A nanobody against a Bet v I/major latex protein domain

The surface this nanobody covers is a stretch of helix near the target's C-terminus, together with a neighbouring helix end and nearby loops. It is rich in acidic side chains, with some basic and hydrophobic ones among them. The target is a Bet v I/major latex protein domain-containing protein from Brassiceae. All structures and binding effects described here are computed predictions, not laboratory measurements.

Target sequence: MVRATMQSSMVGEIETTIEIKAPAQKYYHMLTGKPKDLPKASPENLQRCDVLEGEPGNVGRIIFWNYVTDGQPKVMEERIEALEPKKNLMVSRVIGGDLMKEFKNFFLTIQATPKQRGPGSFVKCQLKYEKIDKKVADPEDILVLFVNASRDMDEMLSSEF

Starting nanobody: DVQLVESGGGLVQPGGSLRLSCAASGFTISTYRMSWFRQAPGKEREFIGAIPGSSGVTLYADSEKGRFTISRDNSKNTLYLQMNSLRPEDTAVYYCAAKNYLTGSGRNDRDYWGQGTLVTVSS

Structure prediction before any mutation:
């Protein structure tokens, strides 16, 4: 007999993973250390990046983004909650912007992992969140943003090899 | 039918120039991220640069900075690649590609690819 535990329909977790040609460490370094390069690589998806507080690559750094999902310009403020450079992993928390109209406790975990054989990497984005209303859809648009931006980053990063 | 057709390839001497064209039909390039790629024999396909649909500010791979210029003419629905100071290492098949982040292929790498045009740089 399988015991089912009722979970709140308000709490969610979704993820996606893509393959890129660039080394995992280069992806991680661009993401955490050079976030202002992301709008240069992917202006259709990330229109502006402002570092509001903290130093590059530090926990506690606050970043402001102008981004586009579903053809609509939006804004986000995020705080870096954890960095694990040896794992090429970053965790951020959304602390302001359009997502807060629908969500609370919204976290992004992004990790780049080298392929075991050959060049290239896998990059994964996991979203954990609570919906403010059960009618709110899961934030699949943020995963689409991640995929589109990551592929554009990869084009810029892999061309240097 | 959607189609991208590259043209303007051929044989050119080192130090020479070529202009490649990519004529699009079946869609309007002005809202697409339009890109150039190349593939040399035995190598992986390599990104050259792009014109995003949103800003129109051209992007280039660092290796091609200063020698190549990407432009488009929306009235002719055509993308261009101007290549100067060509070297034997630029020998490759050159492809144009298109992606629209607003249509249902948001997770695909590219929506459309051309068939390619060969550029040979040799004495």
């Amino acid at each position: 007999m399988v015991r089912a535990t009722m979970q709140s329909s308000m709490v969610g977790e979704i993820e996606t993973t893509i393959e890129i040609k660039a080394p995992a460490q280069k992806y991680y370094h661009m993401l955490t250390g050079k976030p202002k390069d992301l709008p240069k690589a992917s202006p259709e998806n990330l229109q502006r990046c402002d570092v509001l507080e903290g130093e590059p690559g530090n926990v506690g750094r606050i970043i402001f983004w102008n981004y586009v999902t579903d053809g609509q310009p939006k804004v986000m403020e995020e705080r870096i909650e954890a960095l694990e450079p040896k794992k090429n992993l970053m965790v951020s928390r959304v602390i302001g912007g359009d997502l807060m109209k629908e969500f609370k406790n919204f976290f992004l975990t992004i990790q780049a992992t080298p392929k075991q054989r050959g060049p290239g990497s896998f990059v994964k984005c996991q979203l954990k969140y609570e919906k403010i209303d059960k009618k709110v859809a899961d934030p699949e648009d943020i995963l689409v943003l991640f995929v589109n931006a990551s592929r554009d980053m990869d084009e810029m990063l892999s061309s240097e090899f | 039918d959607v189609q991208l057709v590259e043209s303007g390839g051929g044989l050119v001497q080192p130090g020479g120039s070529l202009r490649l064209s990519c004529a699009a039909s079946g869609f309007t390039i002005s809202t697409y991220r339009m890109s150039w790629f190349r593939q040399a024999p035995g190598k992986e396909r390599e990104f050259i640069g792009a014109i995003p649909g949103s800003s129109g500010v051209t992007l280039y791979a660092d290796s091609e900075k200063g020698r190549f210029t990407i432009s488009r003419d929306n009235s002719k629905n055509t993308l261009y690649l101007q290549m100067n100071s060509l070297r034997p290492e630029d020998t490759a098949v050159y492809y144009c590609a298109a992606k629209n982040y607003l249509t249902g292929s948001g997770r695909n790498d590219r929506d459309y690819w051309g068939q390619g045009t060969l550029v040979t740089v040799s004495s």

Numbering runs sequentially along each chain, without an antibody scheme. At the start, the binder's Arg33 in CDR1 forms salt bridges with target Glu44, Asp152 and Glu155. CDR2 lies against target Pro43 and Glu44, while CDR3 reaches Glu44 and the helix from Asn148 to Glu155. Framework Phe47 also rests on target Glu155.

1. Tyr101→Asn, in CDR3, has a strongly negative predicted effect. The tyrosine lies against target Glu44 and Asn148 and hydrogen-bonds to Asp152, whereas the mutant cannot be placed reliably on the target. Asparagine can form hydrogen bonds too, but is probably too short to span these residues.

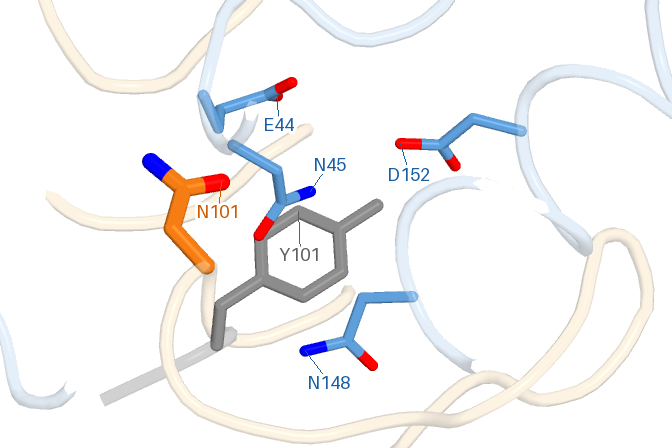
Tyr101→Asn overlaid on the earlier pose, with the old side chain gray, the new one orange, and target Glu44, Asn45, Asn148 and Asp152 blue. The close-ups each come from a single predicted structure, whose polar contacts are dashed; the description keeps to bonds found in a majority of the models.

2. For Leu102→Asp, also in CDR3, the predicted effect is negative. The leucine only grazes target Gly71, so lost packing hardly explains why the mutant has no dependable binding geometry. An added carboxylate may be unwelcome on this acidic surface.

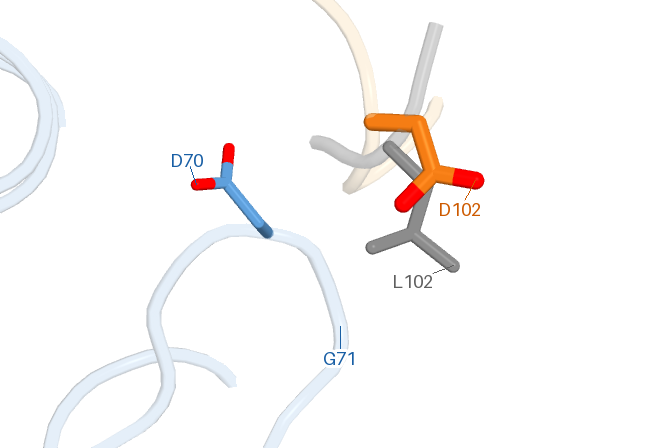
Leu102→Asp overlaid on the earlier pose, near target Asp70 and Gly71.

3. In CDR2, Leu59→Tyr gives a large negative predicted effect. The leucine makes only glancing contact with target Lys40 and Ala41, yet with tyrosine no convincing complex emerges. There may be too little room for a rigid aromatic ring.

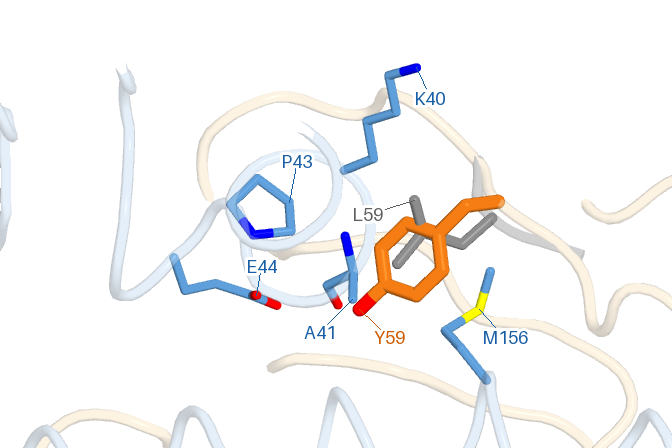
Leu59→Tyr overlaid on the earlier pose, near target Lys40, Ala41 and Met156.

4. Ser54→Thr, in CDR2, has a positive predicted effect. Serine rests on target Glu44 alone, while threonine also reaches Pro43. Threonine keeps the hydroxyl and adds a methyl group, which plausibly suits the nonpolar proline ring. This mutant becomes the best design so far.

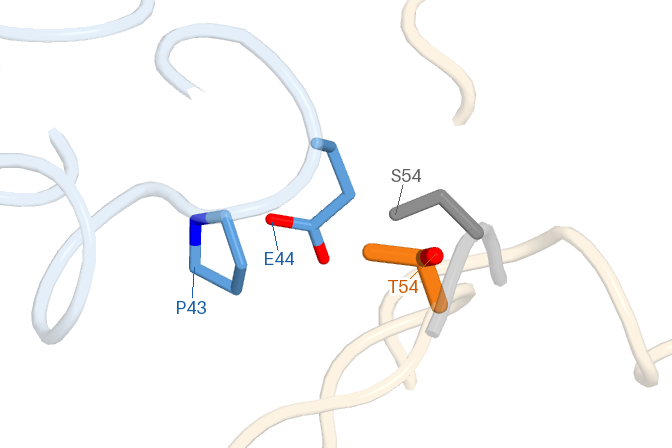
Ser54→Thr beside target Pro43 and Glu44.

5. With Thr54 in place, the predicted effect of Arg33→Asn in CDR1 is strongly negative. Arginine pairs with target Glu44, Asp152 and Glu155 and hydrogen-bonds to the backbone of Ala41, linking both sides of the site. The mutant has no settled placement, probably because short, neutral asparagine supplies neither the reach nor the charge.

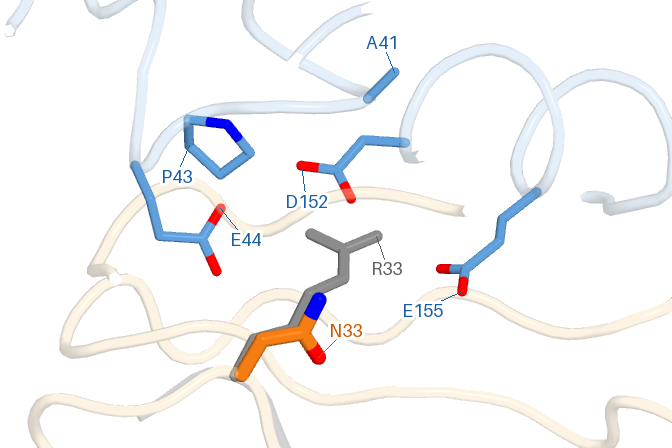
Arg33→Asn overlaid on the earlier pose, with target Ala41, Glu44, Asp152 and Glu155.

6. Tyr101→Phe produces a large negative predicted effect. In the best design so far, the tyrosine contacts target Glu44, Asn45 and Asn148 and hydrogen-bonds to Asp152. Phenylalanine lacks only the hydroxyl, yet the complex becomes uncertain, which suggests that the hydrogen bond matters and a ring alone is insufficient.

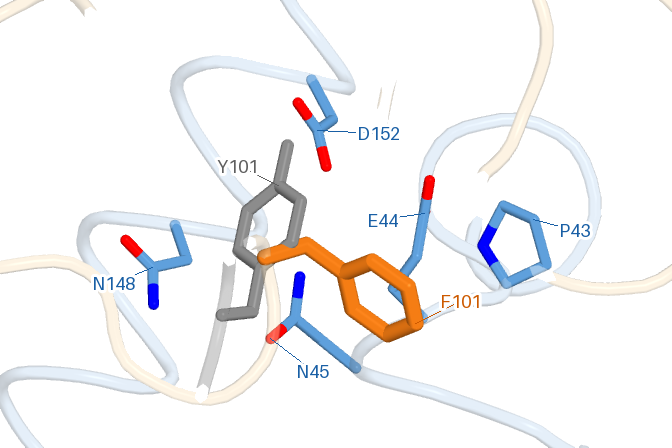
Tyr101→Phe overlaid on the earlier pose, with target Glu44, Asn45, Asn148 and Asp152.

7. Pro52→Thr/Leu102→Arg changes CDR2 and CDR3 together, and the predicted effect is strongly negative. The proline sits against target Pro43, and the leucine brushes Asp70 and Gly71. The mutant finds no reliable fit. Losing proline could loosen CDR2, and arginine could crowd the helix, but their contributions cannot be separated.

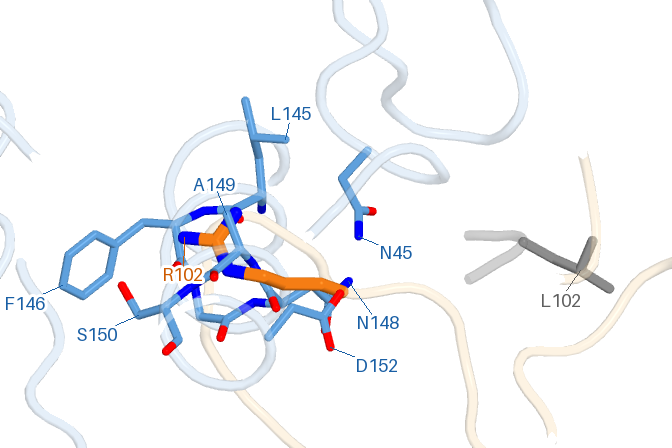
Leu102→Arg overlaid on the earlier pose, near target Asn45, Val147, Asn148 and Asp152.

8. The predicted effect of Thr54→Tyr is negative by a wide margin. Threonine fits against target Pro43 and Glu44, while the tyrosine mutant has no well-defined position on the target. Since serine and threonine are both accommodated, this spot appears to prefer a small side chain.

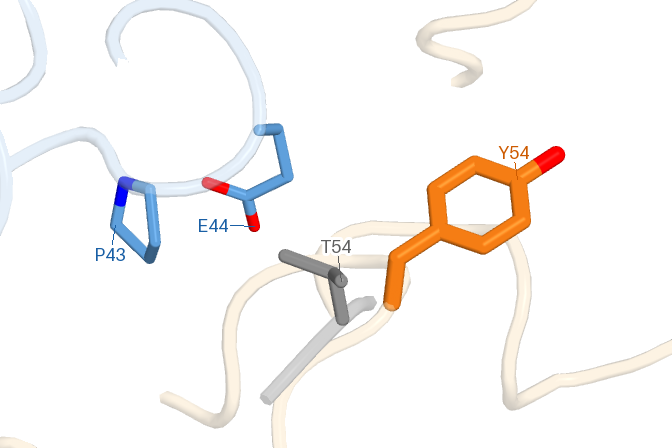
Thr54→Tyr overlaid on the earlier pose, beside target Pro43 and Glu44.

9. Gly53→Glu/Asp109→Pro, in CDR2 and CDR3, has a strongly negative predicted effect. The glycine backbone hydrogen-bonds to target Glu44, and the aspartate forms a salt bridge with target Arg151. No trustworthy complex is predicted after the change. Glutamate may repel Glu44, while proline removes a charge and constrains the loop, so either could be responsible.

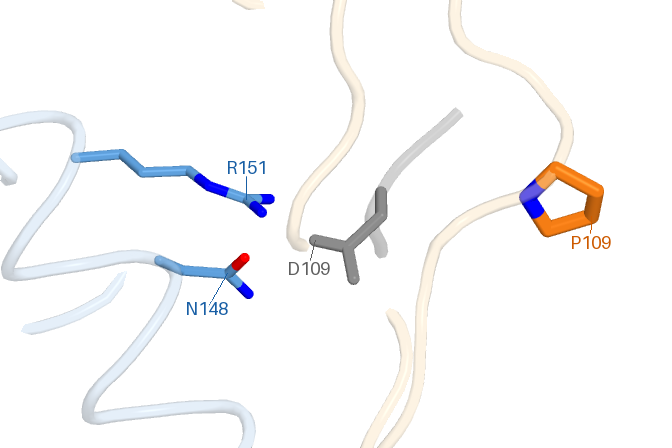
Asp109→Pro overlaid on the earlier pose, near target Asn148 and Arg151.

10. For Pro52→Ser/Leu102→Lys, the predicted effect is large and negative. The substitutions replace the proline resting on target Pro43 and the leucine skimming Asp70 and Gly71, leaving the binder's placement unresolved. As in mutant 7, a small polar residue arrives with a long cationic one, and neither can be blamed alone.

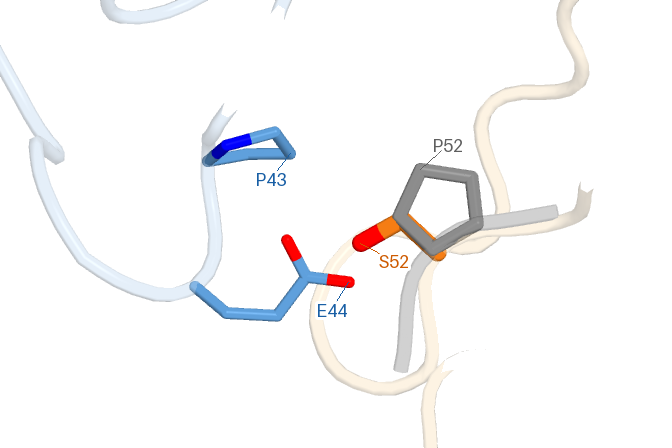
Pro52→Ser overlaid on the earlier pose, beside target Pro43 and Glu44.

11. Gly56→Ile, in CDR2, is strongly negative in its predicted effect. The glycine has no consistent contact with the target, so contacts do not explain why the mutant lacks a credible fit. The loop may need a backbone shape that glycine adopts easily and branched isoleucine does not.

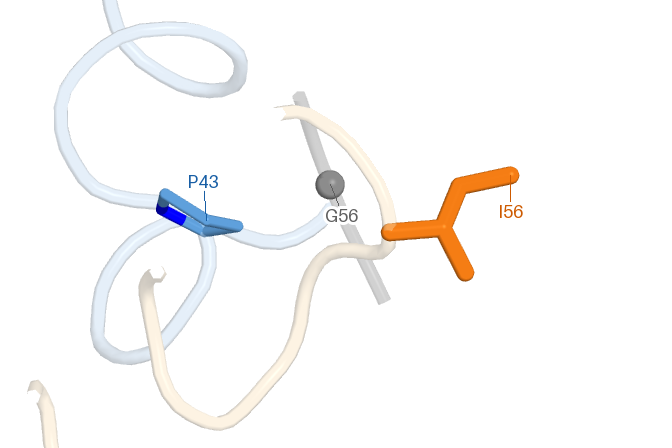
Gly56→Ile overlaid on the earlier pose, near target Pro43.

12. With Tyr101→Gln, the predicted effect is strongly negative. Glutamine is longer than asparagine and could in principle hydrogen-bond to target Asp152, but it too yields no reliable complex. Alongside mutants 1 and 6, this suggests that the position needs both the ring, against target Glu44 and Asn148, and the hydroxyl at its tip.

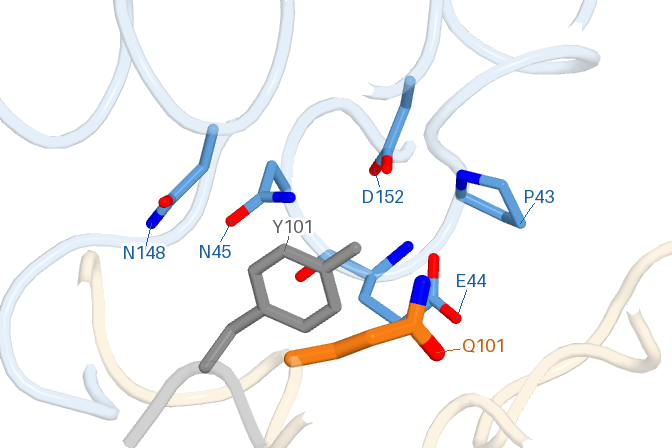
Tyr101→Gln overlaid on the earlier pose, with target Glu44, Asn45, Asn148 and Asp152.

13. Lys99→Arg, in CDR3, gives a positive predicted effect. Lysine sits near the like charge of target Arg151. Arginine does too, but it also lies against that residue, hydrogen-bonds to its backbone and forms salt bridges with target Asp152 and Glu155. Its longer reach and broad guanidinium group probably make this possible. The binder also shifts: Tyr101 gains a hydrogen bond to target Glu44, and Leu102 settles onto target Val144 and Val147. In exchange, binder Arg33, Thr54 and Tyr101 lose their packing against target Glu44, Pro43 and Asn45, respectively. Arg99 joins Thr54 in the best design so far.

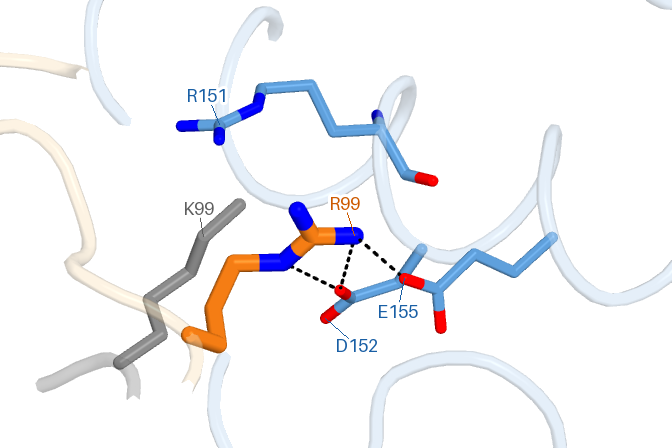
Lys99→Arg with target Arg151, Asp152 and Glu155.

14. Thr54→Tyr, now in the presence of Arg99, has a negative predicted effect. Threonine touches target Glu44, whereas tyrosine finds no lasting partner. Framework Phe37 gains contact with target Glu155, and Phe47 with Met156 and Ser159, but binder Leu102 leaves target Val144. The penalty is milder than in mutant 8, though the smaller residue is still preferred.

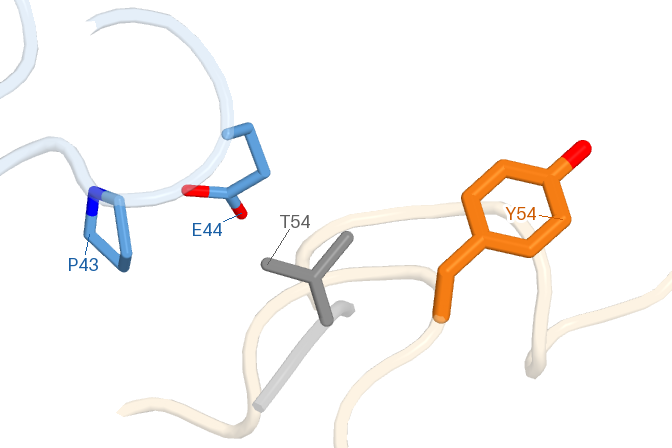
Thr54→Tyr beside target Pro43 and Glu44.

15. For Gly53→Phe/Gly104→Tyr, in CDR2 and CDR3, the predicted effect is positive. Phe53 keeps the backbone hydrogen bond to target Glu44 and adds packing against it. Gly104 scarcely reaches target Asp70 and Val144, whereas Tyr104 lies on Glu140 and Asp141. Binder Arg33 also regains its packing against target Glu44. Both rings plausibly help by covering more surface, although neither is tested alone. Both are carried into the best design so far.

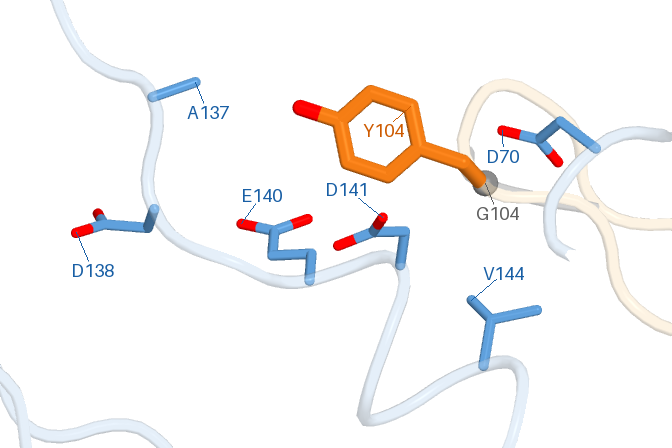
Gly104→Tyr with target Asp70, Glu140, Asp141 and Val144.

16. On this background, Pro52→Thr/Leu102→Arg has a strongly negative predicted effect. The proline still rests on target Pro43, and the leucine now lies on Val144 and Val147 while its backbone hydrogen-bonds to Asn148. The mutant again cannot be positioned with confidence. Arginine seems a poor match for the valines, but losing proline may matter as much.

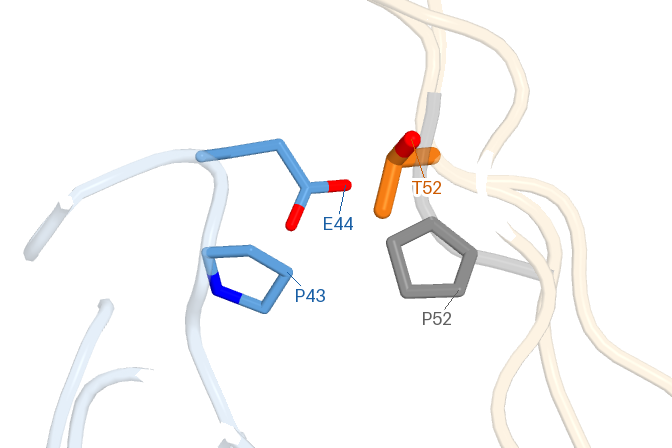
Pro52→Thr beside target Pro43 and Glu44.

17. The predicted effect of Thr103→His/Asp111→Glu, both in CDR3, is large and negative. Histidine, like threonine, only brushes target Val144, while glutamate loses the aspartate's salt bridge to target Arg151. Binder Leu59, Arg99 and Leu102 also lose packing against target Met156, Arg151 and Val144, respectively. The longer acid may misplace its charge, though histidine could also disturb the loop.

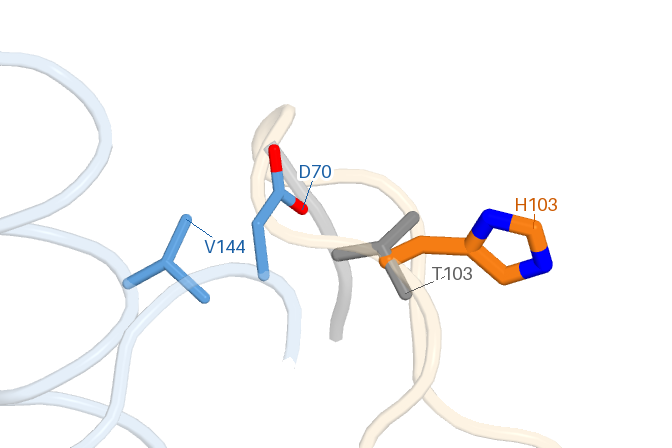
Thr103→His near target Asp70 and Val144.

18. Pro52→Ser/Tyr101→Arg gives a strongly negative predicted effect. Serine contacts target Glu44 instead of Pro43. Arginine stays against target Asn148 and hydrogen-bonds to Asn45, but gives up the tyrosine's bonds to Glu44 and Asp152. Elsewhere CDR3 gains contacts with target Arg151 and Thr16, while Arg99 loses its salt bridge to target Asp152 and Leu102 leaves Val144. The new contacts apparently fail to make up for the old, and either substitution may contribute.

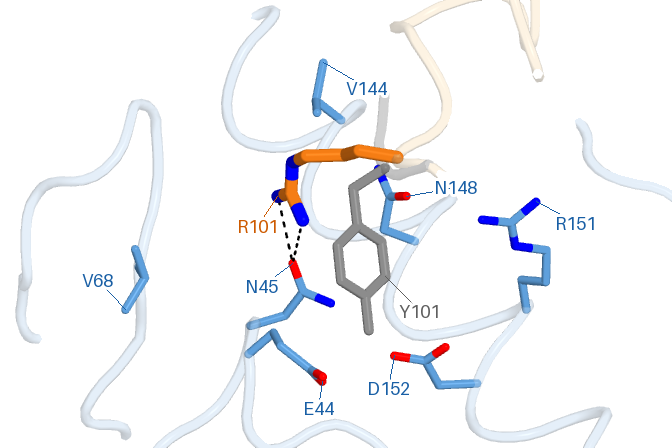
Tyr101→Arg with target Glu44, Asn45, Asn148, Arg151 and Asp152.

The best design overall is mutant 15, which carries Gly53→Phe/Ser54→Thr/Lys99→Arg/Gly104→Tyr. It is predicted to be far better than the start, and its interface is modelled with confidence.

Final sequence: DVQLVESGGGLVQPGGSLRLSCAASGFTISTYRMSWFRQAPGKEREFIGAIPFTSGVTLYADSEKGRFTISRDNSKNTLYLQMNSLRPEDTAVYYCAARNYLTYSGRNDRDYWGQGTLVTVSS

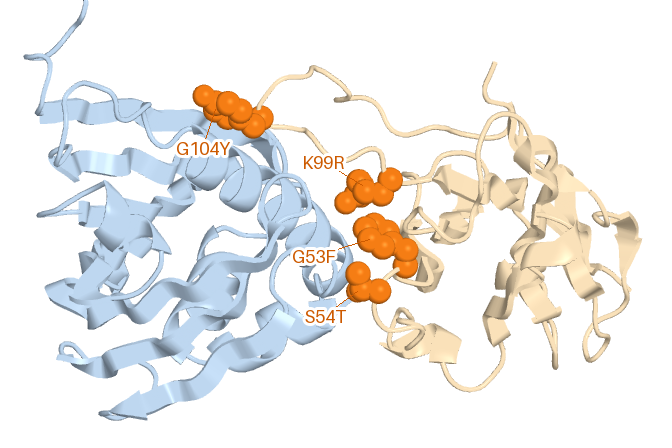
The whole final complex, with the target pale blue, the binder pale orange and the side chains that differ from the start as orange spheres.

The predictions favor a binder that meets the target's acidic cluster of Glu44, Asp152 and Glu155 with arginines at positions 33 and 99, and with a tyrosine at 101 that offers both a ring and a hydroxyl. Around this core, binder Asp111 pairs with target Arg151, Leu102 covers target Val144 and Val147, and Phe47 and Leu59 lie against target Met156. The target's Pro43 and Glu44 are best met by proline at 52 and a compact threonine at 54. Aromatic residues at 53 and 104 are favored as a pair.

The predictions argue against replacing binder Arg33 or Tyr101, adding bulk at 54, 56 or 59, and placing an acid at 102. They also disfavor every tested pair that removes Pro52, Asp109 or Asp111. Adding positive charge does not by itself ensure better predicted binding to this acidic surface, because the side chain apparently needs the length and shape to reach a partner without displacing existing contacts.